Researcher: The target is a nitrogenase-associated protein from the PVC group, possibly just one domain of it: MIFYEKPGCKGNARQKAMLEAAGYALDVRSILDSDWDQDELRTYFGERPVSDWFNRKAPAVKRGAVEPESFSETDALEIMLREPILIRRPLIDLNGRRACGFDEQVQVMLGLLQPVDGMEACRRTGERCV

The starting design is a 76-residue minibinder: SLTPEERALLERIDDRMIEALKELGEIRKAIQELRRRAEERGDSELIARLDAADARVRQIAQPVTQVMGEVVRLMQ

The two are predicted to dock like this:
Amino acid sequence: MIFYEKPGCKGNARQKAMLEAAGYALDVRSILDSDWDQDELRTYFGERPVSDWFNRKAPAVKRGAVEPESFSETDALEIMLREPILIRRPLIDLNGRRACGFDEQVQVMLGLLQPVDGMEACRRTGERCV
Amino acid sequence: SLTPEERALLERIDDRMIEALKELGEIRKAIQELRRRAEERGDSELIARLDAADARVRQIAQPVTQVMGEVVRLMQ
């Protein structure tokens, strides 16, 4: 399983620990250091509306410089390639099955029998929640 | 509402929960390596015992994950 994180993110650390305890071997990569192809990145979002593709904890979103609800599909992908912190985390590739986030839908897809709410949440509010 | 000291305690509990799940994952990796070696020599009894042990570790991980979720919610 390929797992794209932000290094040092505690939410991603919980998610990795859950997946390893479920028996997955993880190939962990930094979402910030990856060379994203726009068409490839698109495949991780599936049927989610474009506004759900965004990391709402990113500084530009918090201060209103980026408004997730205002983006077309193409414009969202373009800004995410320039500012990968805007991409909702994690991005997961399980043998070609791709997903974004760690909500109930994704946890069920990954075979987690008892999905846990709030696994994308920050430890702290404010400046450290990115 | 939580005091700063109480919040710091919850963050330490959260760290410990993450580490506990990581250790359960490492235990499962070690069991799978032993299982692979047992397969190579056809030791069917050892395979069965390792599968039972791994199933128990998986069952332990579920409530640990649920407690971690509660700790996260308390910090929100």
């Amino acid at each position: 399983m390929i797992f794209y994180e932000k290094p040092g993110c505690k939410g991603n650390a919980r998610q990795k620990a859950m997946l390893e305890a479920a028996g997955y071997a993880l190939d962990v990569r930094s979402i910030l250091d990856s060379d994203w192809d726009q068409d490839e990145l698109r495949t991780y979002f599936g049927e989610r509306p474009v506004s759900d593709w965004f990391n709402r904890k990113a500084p530009a979103v918090k201060r209103g410089a980026v408004e997730p609800e205002s983006f077309s599909e193409t414009d969202a992908l373009e800004i995410m390639l320039r500012e990968p912190i805007l991409i909702r985390r994690p991005l997961i590739d399980l043998n070609g099955r791709r997903a974004c986030g760690f909500d109930e839908q994704v946890q069920v897809m990954l075979g987690l029998l008892q999905p846990v709410d709030g696994m994308e949440a920050c430890r702290r509010t404010g400046e450290r929640c990115v | 509402s939580l005091t700063p000291e109480e919040r710091a305690l919850l963050e330490r509990i959260d760290d410990r929960m993450i580490e506990a799940l990581k250790e359960l994952g490492e235990i499962r990796k070690a069991i799978q390596e032993l299982r692979r070696r047992a397969e190579e020599r056809g030791d069917s009894e050892l395979i069965a015992r390792l599968d039972a042990a791994d199933a128990r570790v998986r069952q332990i991980a579920q409530p640990v994950t649920q407690v971690m979720g509660e700790v996260v919610r308390l910090m929100q």

How does it sit?

Modeller: All structures and binding effects here are computed, not measured. On the binder's first helix, D14 forms salt bridges with target R14 and R123, and D15 with target K10 and R123. Binder I18 rests on target A13 and R14. Farther along, binder R28 hydrogen-bonds to the backbone of target A21 and A22, and binder K29 pairs with target E20. The second helix lies across target R14, M18, V116 and M119, while its Q66 and R73 hydrogen-bond to the backbone of the target's long loop.

Researcher: What does Q62N do to the binder?

Modeller: Predicted affinity hardly moves. Q62, on the second helix, only brushes target L113 and Q114, and the shorter asparagine still grazes Q114. There is little contact to lose, and the starting design remains the parent.

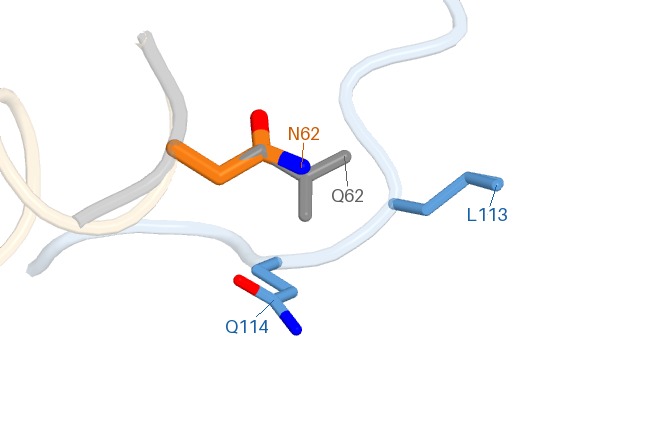
Q62N near target L113 and Q114, with the old side chain gray, the new one orange and target residues blue. The close-ups each come from a single predicted structure, whose polar contacts are dashed; the description keeps to bonds found in a majority of the models.

Researcher: And R28I?

Modeller: It is predicted to be harmless, though no improvement. Isoleucine cannot make arginine's hydrogen bonds, and leans on target A21 instead. Binder L21 also reaches A21, and binder R58 bonds to the backbone of target A22, so gains may offset losses.

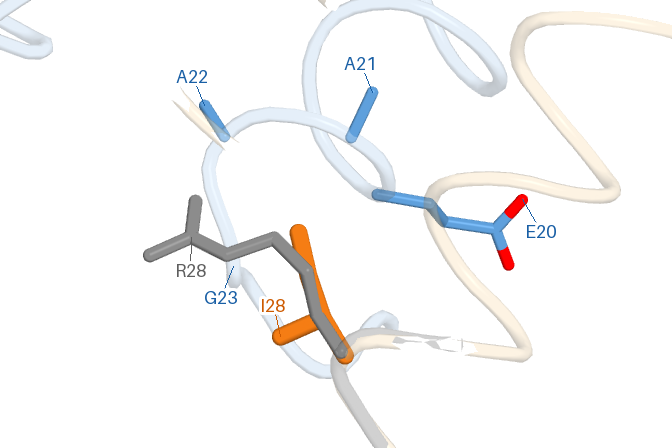
R28I beside target E20, A21, A22 and G23.

Researcher: What about G69M together with Q76L?

Modeller: That mutant is a poorer predicted binder. Methionine lies against target V116, G118 and M119, where glycine made little contact. At the binder's end, leucine trades a hydrogen bond to the backbone of target C122 for contact with A121 and R124. Meanwhile binder T65 loses target V116, and binder M68 loses target M18. The added bulk may disturb the second helix's fit, but neither substitution can be blamed separately.

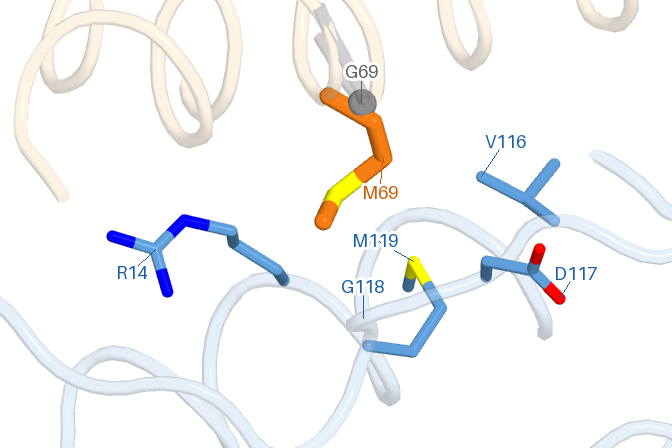
G69M among target R14, V116, D117, G118 and M119.

Researcher: How does D14A fare?

Modeller: Predicted affinity falls sharply. The aspartate pairs with target R14 and R123, and with alanine there the binder has no reliable placement. Those positively charged arginines probably need its negative charge as an anchor.

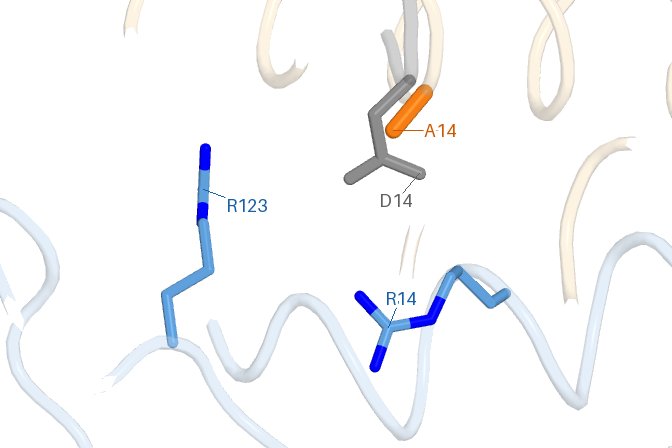
D14A with target R14 and R123.

Researcher: And D14A combined with A61L?

Modeller: The calculation strongly disfavors it. Binder A61 sits at the edge of contact with target A21, but the mutant's position is too uncertain to say what leucine does. Losing D14 is enough to explain the result, and leucine does not make up for it.

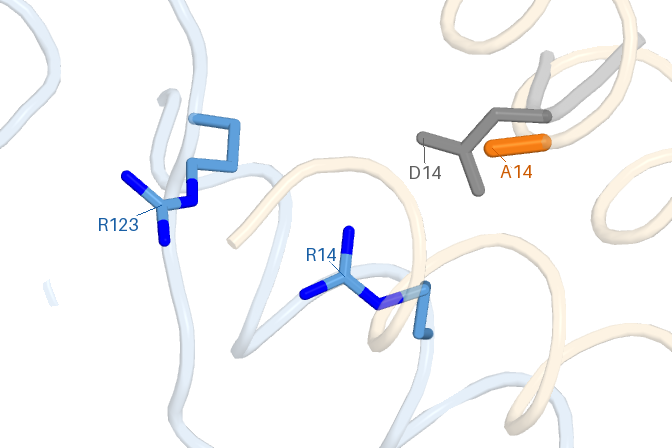
D14A, from the double mutant, with target R14 and R123.

Researcher: What happens with K22R?

Modeller: The score is essentially level. Lysine rests on target A17, whereas arginine only skims A17 and E20. The positive charge stays, but no salt bridge to that glutamate results, and the parent is unchanged.

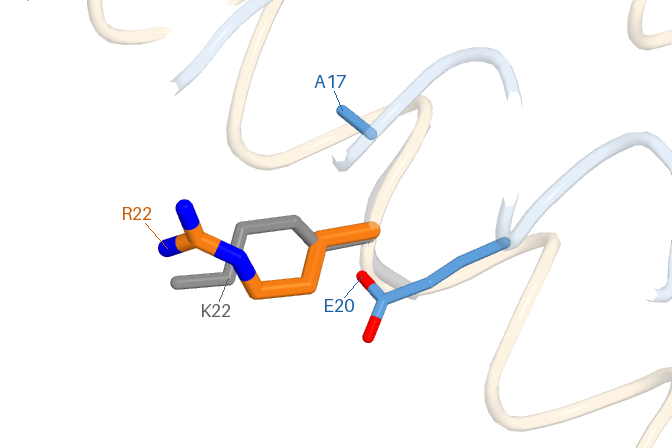
K22R near target A17 and E20.

Researcher: How about D15Q?

Modeller: It is predicted to be harmful. Salt bridges to target K10 and R123 give way to a hydrogen bond with K10, and neighboring binder D14 loses its bridge to R123 too. Binder L21 gains contact with target A21, evidently without compensating. A neutral amide seems a weak stand-in for an acid at this basic patch.

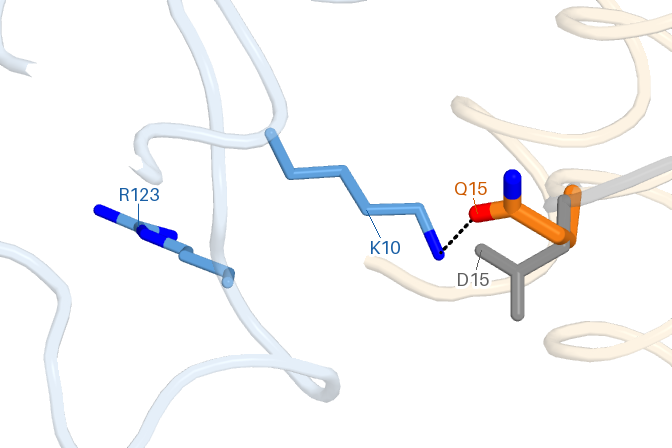
D15Q with target K10 and R123.

Researcher: What does G25A change?

Modeller: Very little in predicted affinity. Glycine lies just within reach of target E20 and A21. The added methyl group presses on E20, but binder K29 loses its salt bridge to that residue, perhaps an even exchange. Glycine stays.

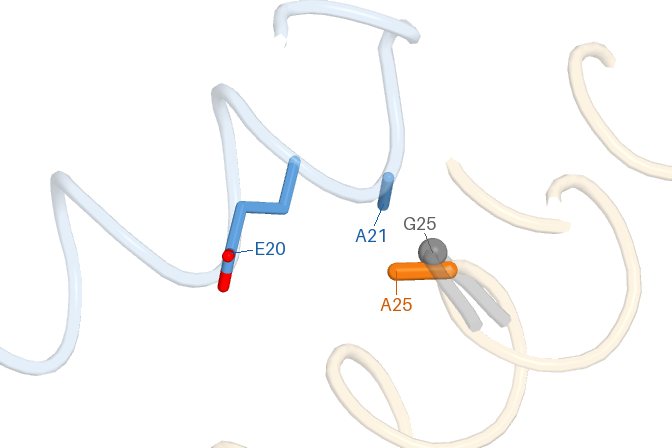
G25A beside target E20 and A21.

Researcher: And Q62L?

Modeller: The calculation neither favors nor disfavors it. Leucine settles against target L113, which glutamine only brushes. The pairing suits two hydrophobic side chains, but brings no clear gain and is not kept.

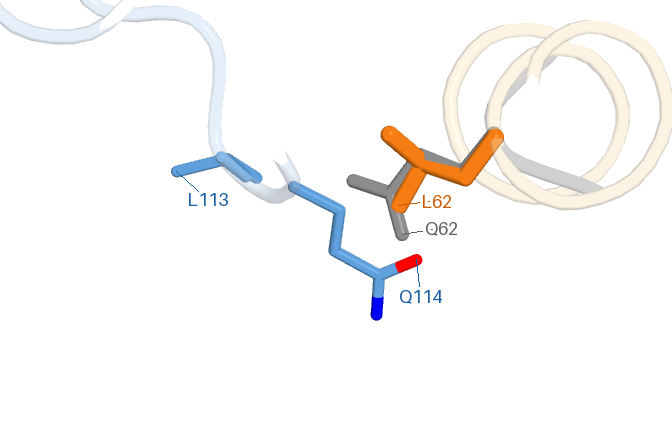
Q62L near target L113 and Q114.

Researcher: What about I18W with Q66S?

Modeller: This is a far poorer predicted binder, with no dependable docking position. Tryptophan may be too large for the place isoleucine occupies against target A13 and R14. Serine may be too short to repeat glutamine's bond to the backbone of target Q114. Either or both could be responsible.

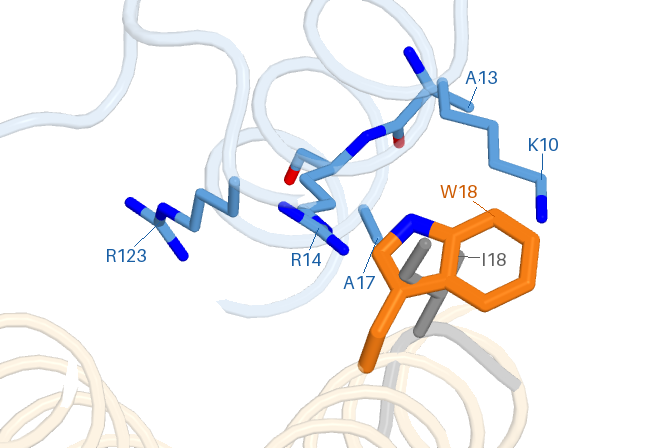
I18W among target K10, A13, R14, A17 and R123.

Researcher: How does G25H compare?

Modeller: It is far inferior by the score. Unlike glycine, histidine lies against target E20 and hydrogen-bonds to its backbone. However, binder R28 loses its bond to target A22, and binder K29 its bridge to E20. Alanine also costs that bridge and is tolerated, so the likelier problem is a ring too bulky for the gap.

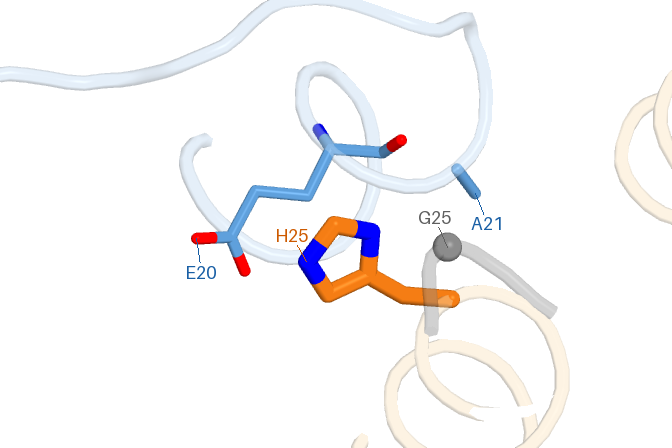
G25H beside target E20 and A21.

Researcher: And Q76I?

Modeller: Predicted affinity holds steady. Isoleucine touches target A121 in place of glutamine's bond to the C122 backbone, and binder T65 loses target V116. That terminal hydrogen bond looks dispensable, which hints that G69M causes the earlier double mutant's decline, although leucine and isoleucine may behave differently. The starting design is still the parent.

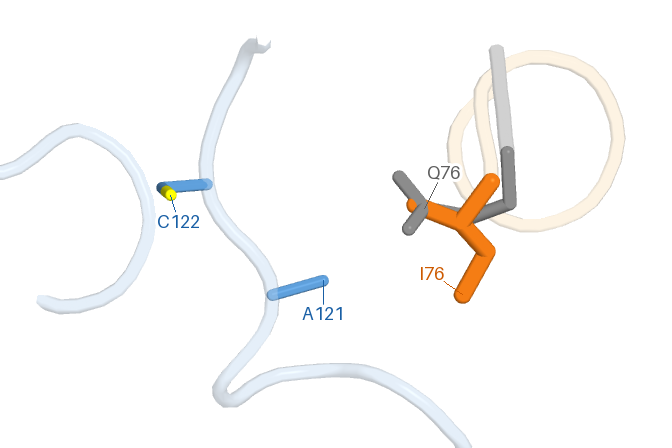
Q76I near target A121 and C122.

Researcher: What does R28H do?

Modeller: Predicted affinity rises. Histidine gives up arginine's bond to target A22, but keeps one to the A21 backbone and rests against A21 and G23. Binder L21 and L24 now meet target A21, and binder R58 meets A22. These small target residues leave backbone accessible, and a compact polar ring may suit them by both packing and hydrogen bonding, which isoleucine cannot do. This mutant becomes the parent.

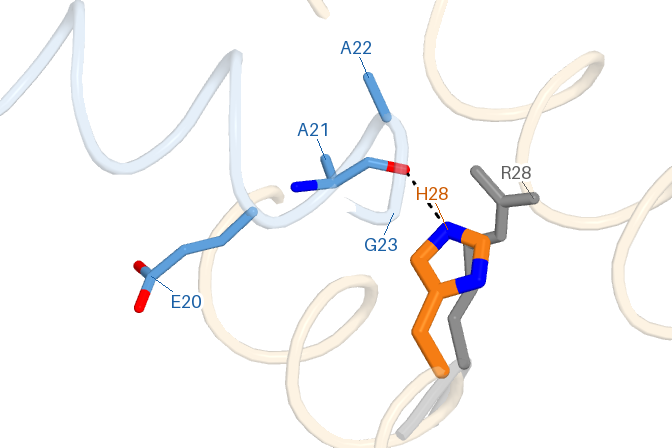
R28H beside target E20, A21, A22 and G23.

Researcher: On that parent, what about T65S with V71A?

Modeller: The pair is predicted to be helpful. Serine keeps threonine's contact with target M18 but lets go of V116, while position 71 has no consistent target contact either way. Binder D14 now also packs against target R14, binder Q62 hydrogen-bonds to target Q114, and binder R73 recovers its bond to the backbone of target D117. Binder K22 leaves target A17. Smaller side chains may let the helices settle differently, though the credit cannot be divided. Both substitutions join the parent.

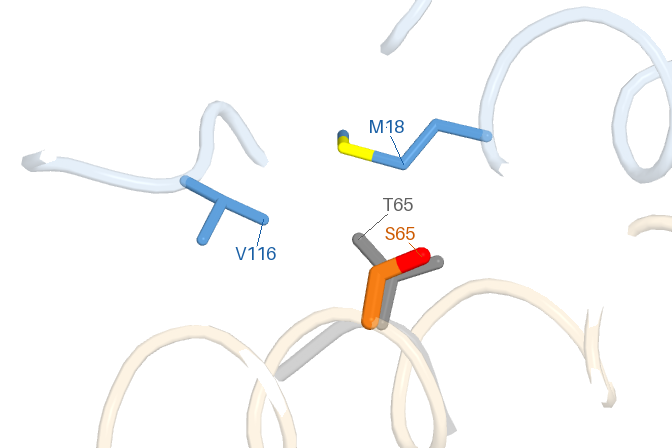
T65S with target M18 and V116.

Researcher: How does Q59E fare?

Modeller: It looks harmless in the prediction, with no gain either. Neither glutamine nor glutamate at this second-helix position has a lasting target contact, so the new charge has no evident partner. It is not carried forward.

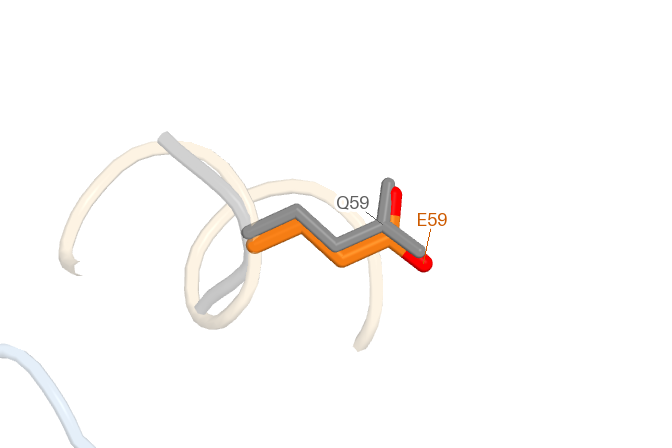
Q59E, with no target residue close enough to draw.

Researcher: And Q59E together with Q62N?

Modeller: By the score, this mutant is on a par with the parent. Position 59 again stays clear of the target. Asparagine loses the hydrogen bond and packing that Q62 now has with target Q114, and only grazes L113 and Q114. Those contacts therefore seem optional, and the parent stands.

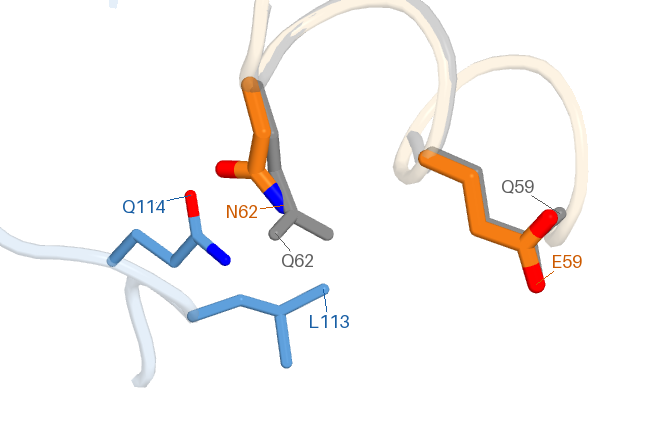
Q62N and Q59E, with target L113 and Q114.

Researcher: What about E39A?

Modeller: Predicted affinity is about the same. This first-helix position makes no regular contact with the target as glutamate or alanine, so removing the charge plausibly matters little. The parent keeps glutamate.

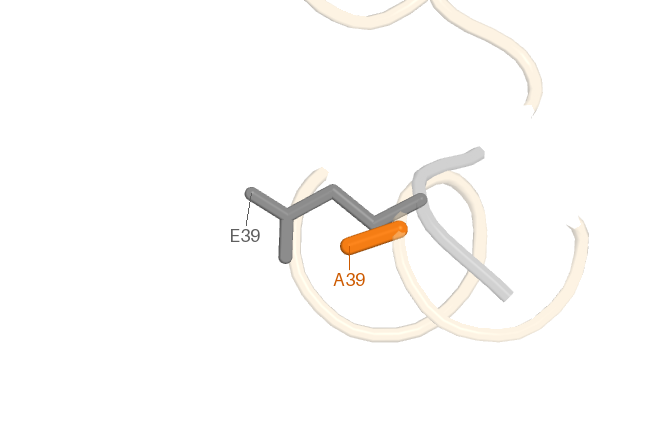
E39A, with no target residue near enough to show.

Researcher: And H28Y with Q62H?

Modeller: The calculation disfavors them. Tyrosine still touches target G23 but loses histidine's packing and hydrogen bond with A21. Binder L24 and R58 lose target A21 and A22, and binder D14 no longer packs on target R14, although binder M68 gains target M119. Histidine at 62 preserves glutamine's contacts with target Q114. That points toward the larger ring at 28, without isolating it.

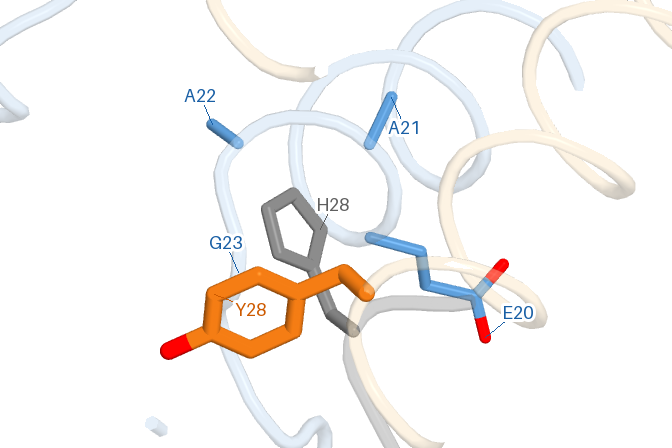
H28Y beside target E20, A21, A22 and G23.

Researcher: What happens with D14Y and V72Y?

Modeller: They are predicted to be very harmful, leaving no trustworthy binding arrangement. Tyrosine at 14 removes the charge that pairs with target R14 and R123. At 72, it puts a large ring where valine fits against target R14 and M119. Given D14A, the lost charge could suffice, so the effect of V72Y is unresolved.

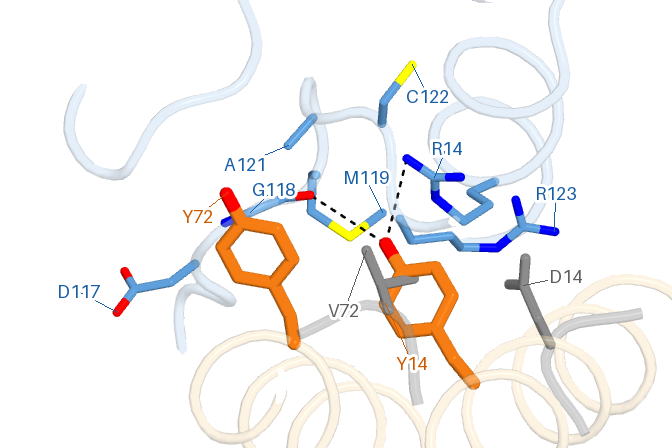
D14Y and V72Y among target R14, D117, G118, M119, A121, C122 and R123.

Researcher: Which design comes out best?

Modeller: The one carrying R28H, T65S and V71A. It is a better predicted binder than the start, with a confidently modelled interface.

Its sequence is: SLTPEERALLERIDDRMIEALKELGEIHKAIQELRRRAEERGDSELIARLDAADARVRQIAQPVSQVMGEAVRLMQ

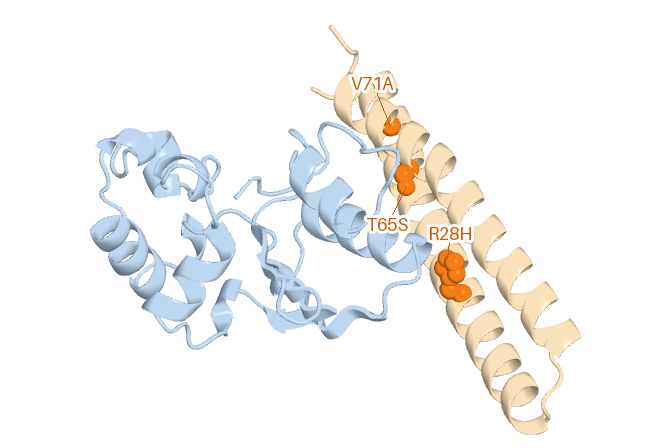
The final complex, with the target pale blue, the binder pale orange and side chains that differ from the start as orange spheres.

Researcher: So what does this target want from a binder?

Modeller: The predictions favor acids at binder positions 14 and 15, facing target K10, R14 and R123. Beside them, binder I18, L21, M68 and V72 supply hydrophobic packing across target K10, R14, A17, M18 and M119, while binder Q66 and R73 hydrogen-bond to the loop's backbone. At target A21 to G23, the calculation prefers a compact polar ring, histidine at binder 28, supported by L24 and R58. It also favors the smaller S65 and A71 as a pair. Binder positions 22, 39, 59, 62 and 76 tolerate the changes made there singly.

The predictions argue against neutralizing either acid or putting a bulky residue at binder 25. Larger side chains at 18, 28, 69 and 72 also warrant caution, though that evidence comes from double mutants. A new contact is not enough by itself, since several disfavored mutants gain one while their neighbors lose others.